The binder covers a mixed surface of strands, flanking helices and loops on a YbjN domain-containing protein from Corynebacterium, where nonpolar patches lie among charged side chains.

Target sequence: MTPAGSSPDPELNLDFAPVDADRIAAILADESLEYAIEVPHPEASFSSQVRTGFINQSILLQAGDNGLGAVSTWRGRLAPEDAAKGLAMVNEWNLHQIAPTVYMLESESHEIAFAARRTLGSPRASTNQLGAFLVSTIDSFVAVWDYFESALPDSVTWTEPEAD

Starting minibinder, 65 residues: MRRNWSFSDEELERLRRRQRFLTEEELEYYDDIELLPLRLQYGDGYNAASRRDRRARRRVRRRAR

Folding the sequences together gives this model.
């Protein structure tokens, strides 16, 4: 039995427990980030999800029996004739970066799209482990899309809010 | 020491400035890609129903601050 509220600080891992949307949301709230808790489609392989987003990306944090998946979908698109350029950028990123893994997709309208993902391969984690994963993963998603936007500035139709 | 993760103050300010809660239009834009694995597995008819079902089942707890 793990005593609630009486654990010493070095035992932050004493809350090793299933990952779910409420725990993810609590960490995002602690970082003052906005989120929405969503009910996944019943055919999906995960039991709960949290959405957050930054300019030019949507991030889904999806918890299930096989672990926690994080996926960022980038707003930018390429025409199909530029697919080879897109693949070269994907390969360049993945060759040099441990996270996230970026990949190319084709939309329903046959435009080239990109997403990135990272996985925590356990359905359970301490709060410390979960927080570290979420922070590093969000930072990595921002980094990959900064790379794509720098190389493909014409692929994004929405712009950042004005800088302060 | 209750936790050992955090963004630096600079990183957090950058993230908050770039934080964007998606509008319905933006959600539709991303759904095209996010639902692709289900469409590939279950066909085109599923894709249309899946989008409506997902929107109808969304429960929002944003505004943590």
């Amino acid at each position: 039995m793990t005593p609630a509220g009486s654990s010493p600080d070095p035992e932050l891992n004493l809350d090793f427990a299933p990952v779910d949307a409420d725990r993810i949301a609590a960490i995002l709230a602690d970082e003052s980030l906005e989120y929405a808790i969503e009910v996944p489609h019943p055919e999906a392989s995960f039991s709960s999800q949290v959405r957050t987003g930054f300019i030019n990306q949507s991030i889904l944090l999806q918890a299930g029996d096989n672990g926690l998946g994080a996926v960022s979908t980038w707003r930018g698109r390429l025409a199909p004739e530029d697919a080879a350029k897109g693949l070269a950028m994907v390969n360049e990123w993945n060759l040099h970066q441990i996270a996230p893994t970026v990949y190319m997709l084709e939309s329903e309208s046959h435009e080239i799209a990109f997403a990135a993902r990272r996985t925590l391969g356990s359905p359970r984690a301490s709060t410390n482990q979960l927080g570290a994963f979420l922070v590093s993963t969000i930072d990595s998603f921002v980094a990959v899309w900064d790379y794509f936007e720098s190389a493909l500035p014409d692929s994004v139709t929405w712009t950042e809010p004005e800088a302060d | 020491m209750r936790r050992n993760w955090s963004f630096s103050d600079e990183e957090l300010e950058r993230l908050r400035r770039r934080q964007r809660f998606l509008t319905e239009e933006e959600l539709e834009y991303y759904d095209d890609i996010e639902l692709l694995p289900l469409r590939l597995q279950y066909g085109d008819g599923y894709n249309a129903a899946s989008r409506r079902d997902r929107r109808a089942r969304r429960r929002v707890r944003r505004r943590a601050r």

All structures and binding changes described here are computed predictions for each variant, not measurements. Each step modifies the template, the best design so far. Target residues are labelled as such; all others belong to the binder.

## Step 1: loop and strand

Basically, L22→F with R62→V pushes predicted binding sharply upward. The starting design has no reliable placement, but now the loop residue F22 rests against target R51, G53, Q57 and S58, while V62 pairs its backbone with target Y35. Aromatic packing and valine's preference for strands may both help. This variant becomes the template.

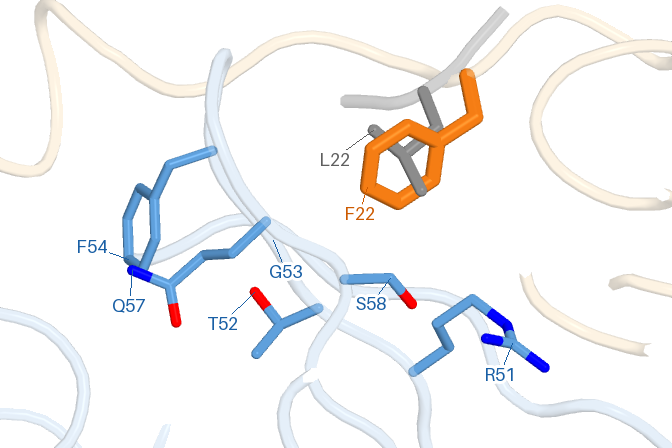
L22→F beside target R51, G53, Q57 and S58, with the old side chain gray, the new one orange and target residues blue. Each close-up shows one of several predicted models, with close polar atoms joined by dashes; a bond that most other predictions lack is treated as absent in the text.

## Step 2: smaller side chains

As long as Q41→T and A64→G are included together, the binder is expected to underperform the template. Position 41 has no lasting contact either way, and glycine nearly loses alanine's contact with target E34. Elsewhere, D53 loses its hydrogen bonds to target S45, a possible indirect cost.

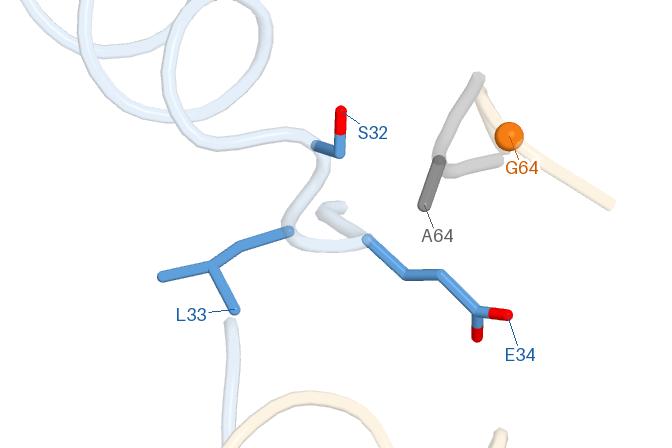
A64→G near target S32, L33 and E34.

## Step 3: two prolines

Here's what S6→P and Y30→P do to this binder: they greatly lower predicted affinity. In the template, S6 hydrogen-bonds to target E31, and Y30 lies against target S58, T73 and R75. The variant cannot be placed reliably. Proline lacks a backbone hydrogen-bond donor and may disrupt the second helix at position 30.

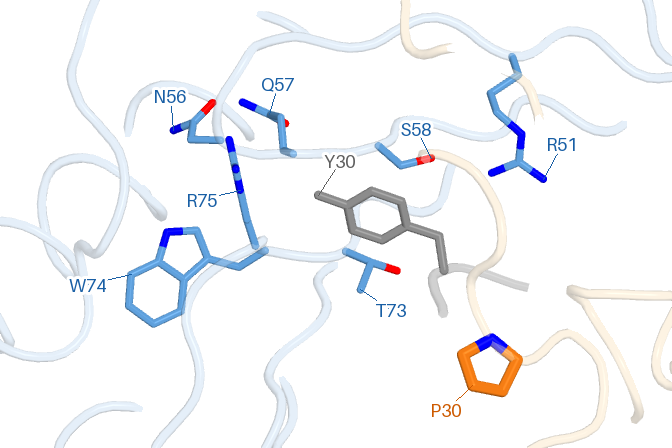
Y30→P, overlaid on the template's pose, near target S58, T73 and R75.

## Step 4: two rings and an amide

My read on F22→W, E34→Y and P37→Q is a loss in predicted affinity. W22 keeps most of phenylalanine's partners. In the second helix, Y34 trades a salt bridge with target R51 for a hydrogen bond to target Q62, and position 37 moves from target L105 to target Y103. The new bonds apparently do not repay the losses.

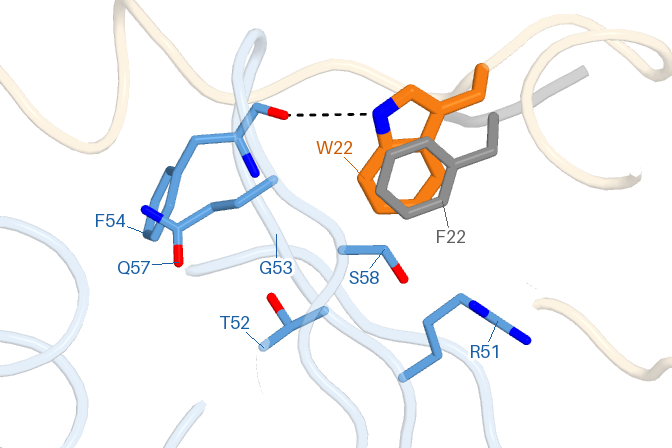
F22→W beside target R51, G53, F54 and S58.

## Step 5: the C-terminal end

Set against the template, R61→L with A64→G falls short in modelled binding. Strand position 61 only grazes the target in either form, while G64 gives up alanine's packing against target E34. A salt bridge from binder R51 to target E108 also disappears, so the cost may extend beyond the tail.

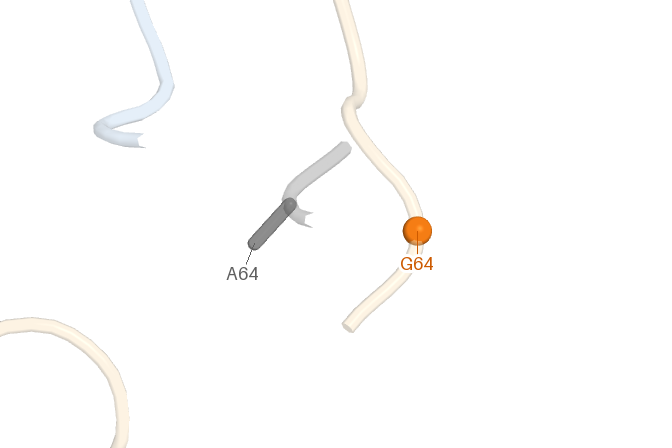
A64→G, with the old binder overlaid on the new pose and no target residue close enough to draw.

## Step 6: the middle helices

Q41→T with Y46→F pushes predicted binding downward. Neither position holds a steady contact before or after, so local contacts do not explain the result, although D53 again loses its hydrogen bonds to target S45.

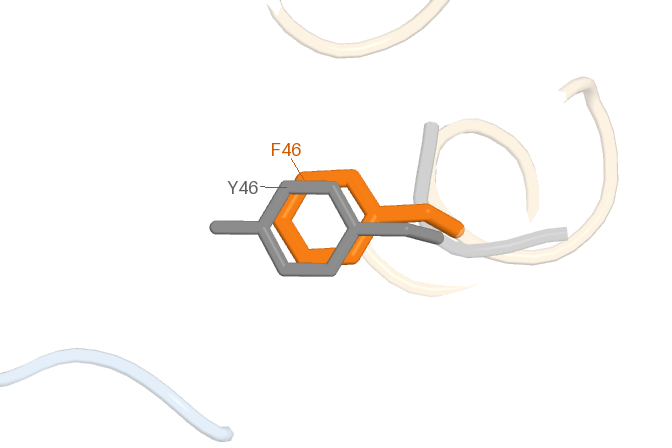
Y46→F, with no target residue close enough to draw.

## Step 7: rearranged charges

As long as it carries R20→D, D53→F and R57→E, the binder is expected to trail the template badly. D20 removes a positive charge near target R75. In the fourth helix, F53 replaces hydrogen bonds to target H41 and S45 with packing around target V39 and P40. E57 forfeits a salt bridge to target E38, though its backbone bonds to target I37. The binder shifts, perhaps because those polar links help to position it.

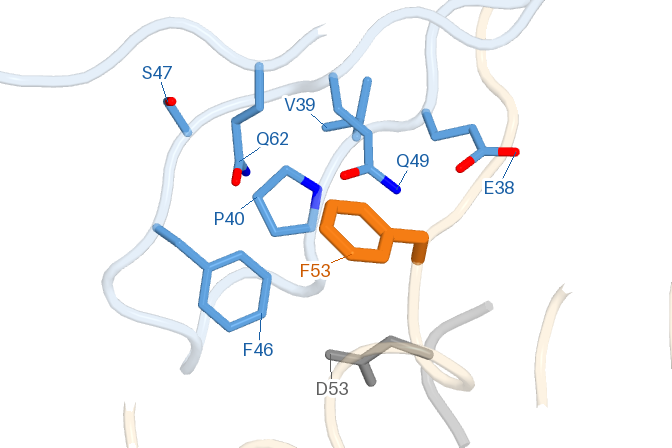
D53→F near target E38, V39, P40 and F46, with the old binder overlaid on the new pose.

## Step 8: three charges neutralized

Here's what R3→Q, R17→F and E26→Q do: they lower computed affinity steeply. Position 3 has little contact to lose. In the first helix, however, F17 gives up arginine's packing against target P161 and A163. In the second, Q26 meets target W158 in place of a salt bridge to target R75. Either loss could matter.

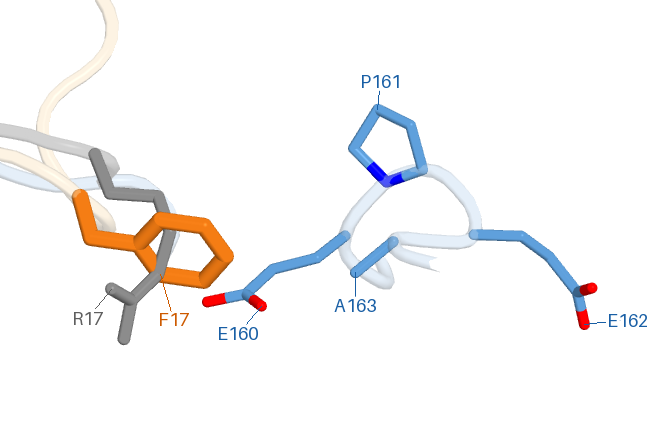
R17→F near target E160, P161 and A163.

## Step 9: more nonpolar side chains

My read on Y30→F with A64→V is weaker predicted binding. Both positions keep their partners: target S58, T73 and R75 for the ring, and target E34 for the tail. The cause may lie elsewhere, since F7 loses a backbone hydrogen bond to target E31.

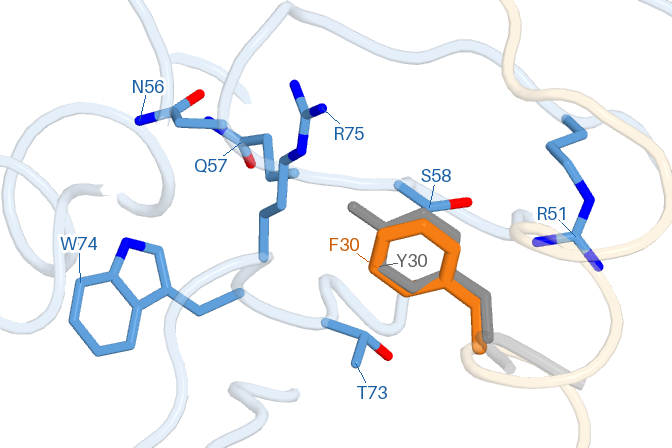
Y30→F beside target S58, T73 and R75.

## Step 10: lysine and serine

Compared with the template, I33→K with D53→S underperforms in predicted binding. I33, in the second helix, nestles against target T73, S107 and A113, whereas lysine lies against target E108. S53 drops aspartate's hydrogen bonds. The binder shifts, and its E34 loses the salt bridge to target R51. A charge probably suits isoleucine's uncharged patch poorly, but its effect is not isolated.

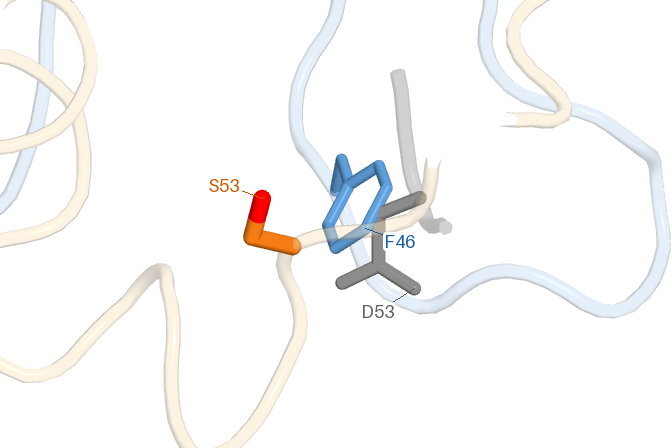
D53→S near target F46, with the old binder overlaid on the new pose.

## Step 11: hydrophobic bulk

Basically, D53→L, V60→F and V62→F push modelled binding downward. L53 touches target H41 and P42 without aspartate's hydrogen bonds. The valines pair their backbones with target I37 and Y35, while the phenylalanines merely lean on target A36 and E34. Lost strand pairing is a plausible cause.

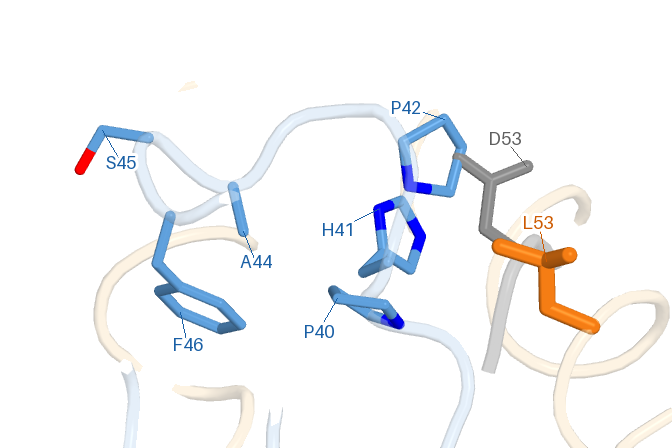
D53→L beside target H41, P42 and S45.

## Step 12: one tyrosine out, another in

With Y30→Q and R59→Y included, the binder is expected to underperform the template. Q30 retains only target T73. The loop residue Y59 spreads over target E38, V39, P40, F46 and Q49 but sacrifices arginine's salt bridge to target E38, and the binder shifts. Broader packing need not improve an interface.

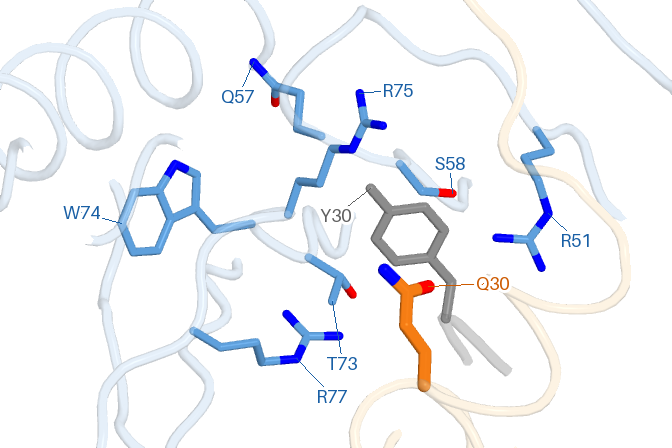
Y30→Q near target S58, T73 and R75.

## Step 13: three helical positions

Here's what D31→E, Y46→F and N47→K do: they raise predicted affinity. Their own contacts hardly explain it, as E31 loses aspartate's salt bridge to target R51, F46 only brushes target S45, and position 47 stays unengaged. R20 gains backbone hydrogen bonds to target G53 and F54, which may help, although they also appear in step 12. All three substitutions enter the template.

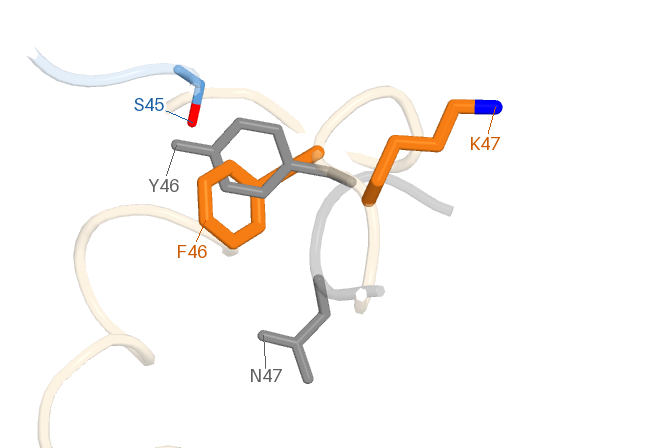
N47→K and Y46→F near target S45.

## Step 14: relocating an acid

My read on Y29→E with D32→V is a large loss in predicted affinity. Y29, in the second helix, lies against target R77 and hydrogen-bonds to target S109 and E111; glutamate offers just a salt bridge to target R77. V32 removes an acid near target E108, but E26 loses its salt bridge to target R75.

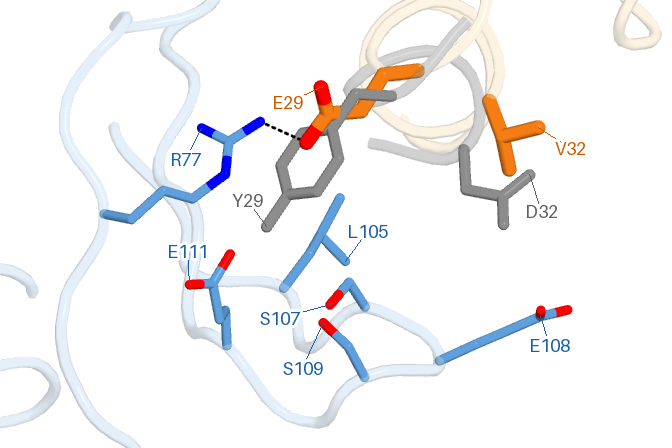
Y29→E and D32→V near target R77, E108, S109 and E111.

## Step 15: two added acids

Against the template, R2→E with Y29→D stands far lower in computed binding. Position 2 stays unengaged, and D29 makes the same trade as glutamate. The two results suggest that a salt bridge to target R77 cannot replace the ring, perhaps partly because target E111 repels a nearby acid.

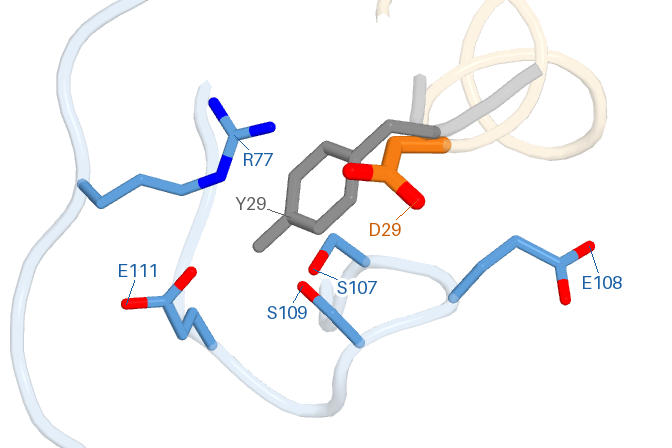
Y29→D beside target R77, S109 and E111.

## Step 16: isoleucine and glycine

Y30→I with A64→G pushes predicted binding upward. I30 keeps target T73 but gives up tyrosine's hydrogen bonds to target R75 and R77, and position 64 leaves target S32. Meanwhile, Y29 exchanges its hydrogen bonds for packing against target S107, L15 meets target I138, and Y42 bonds to target S45. These adjustments may contribute, but the contacts give no clear explanation. Both substitutions are carried forward.

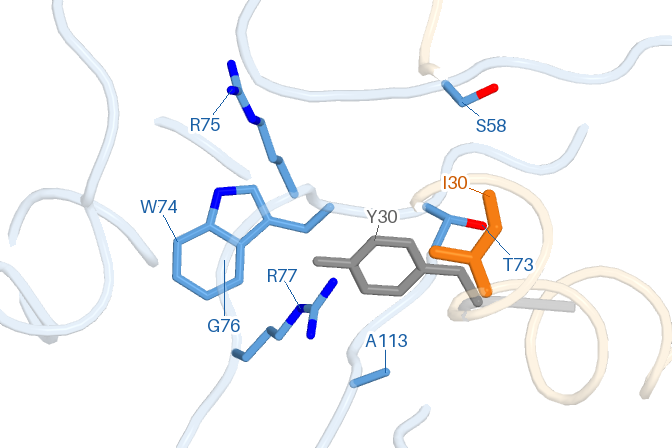
Y30→I beside target T73, R75 and R77.

## Step 17: glutamine and histidine

As long as R20→Q and D53→H are included, the binder is expected to fall behind the template. Q20 keeps the backbone bond to target G53 but loses target F54. D53 by now only skims target H41, whereas histidine hydrogen-bonds to the backbone of target V39 and P40. Elsewhere, I33 lets go of target Y103 and M104, which may help to offset that gain.

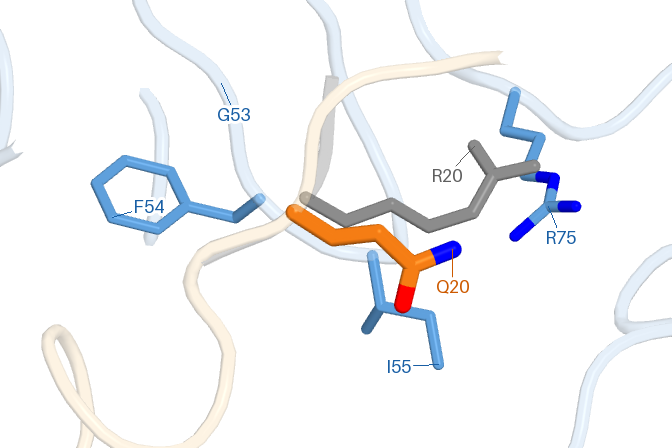
R20→Q near target G53, F54, I55 and R75.

## The resulting design

The best design comes from step 16 and far exceeds the start in predicted binding, with a confidently modelled interface. It carries L22→F, Y30→I, D31→E, Y46→F, N47→K, R62→V and A64→G.

Final sequence: MRRNWSFSDEELERLRRRQRFFTEEELEYIEDIELLPLRLQYGDGFKAASRRDRRARRRVRVRGR

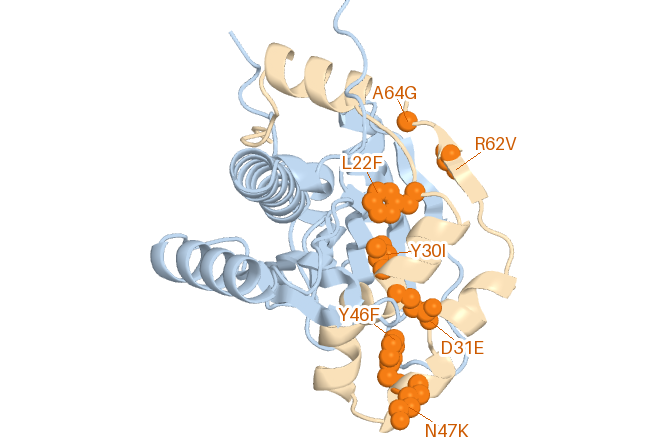
The final complex, with the target pale blue, the binder pale orange and side chains that differ from the start as orange spheres.

## What the target wants

Because every step combines substitutions, preferences at single positions are inferences. The predictions favor nonpolar packing at several sites: W5, F7 and L15 along the target helix bearing V135 and I138, phenylalanine at 22 beside target Q57 and S58, and isoleucine at 33 against target Y103 and A113. They favor tyrosine at 29 beside target R77. At 30, isoleucine against target T73 is the only replacement tried that accompanies a gain.

Polar links frame this packing. R20 bonds through its backbone to target G53 and F54, and a strand with valines at 60 and 62 runs along target I37 and Y35. The acids E26 and E34 meet target R75 and R51, while R59 meets target E38.

The predictions disfavor variants with acids at 29, proline at 30, lysine at 33 or paired aromatic rings in the strand, as well as those that strip R17 and E26 together. Every variant replacing R20 or D53 also falls behind, even when the new side chain touches more of the target.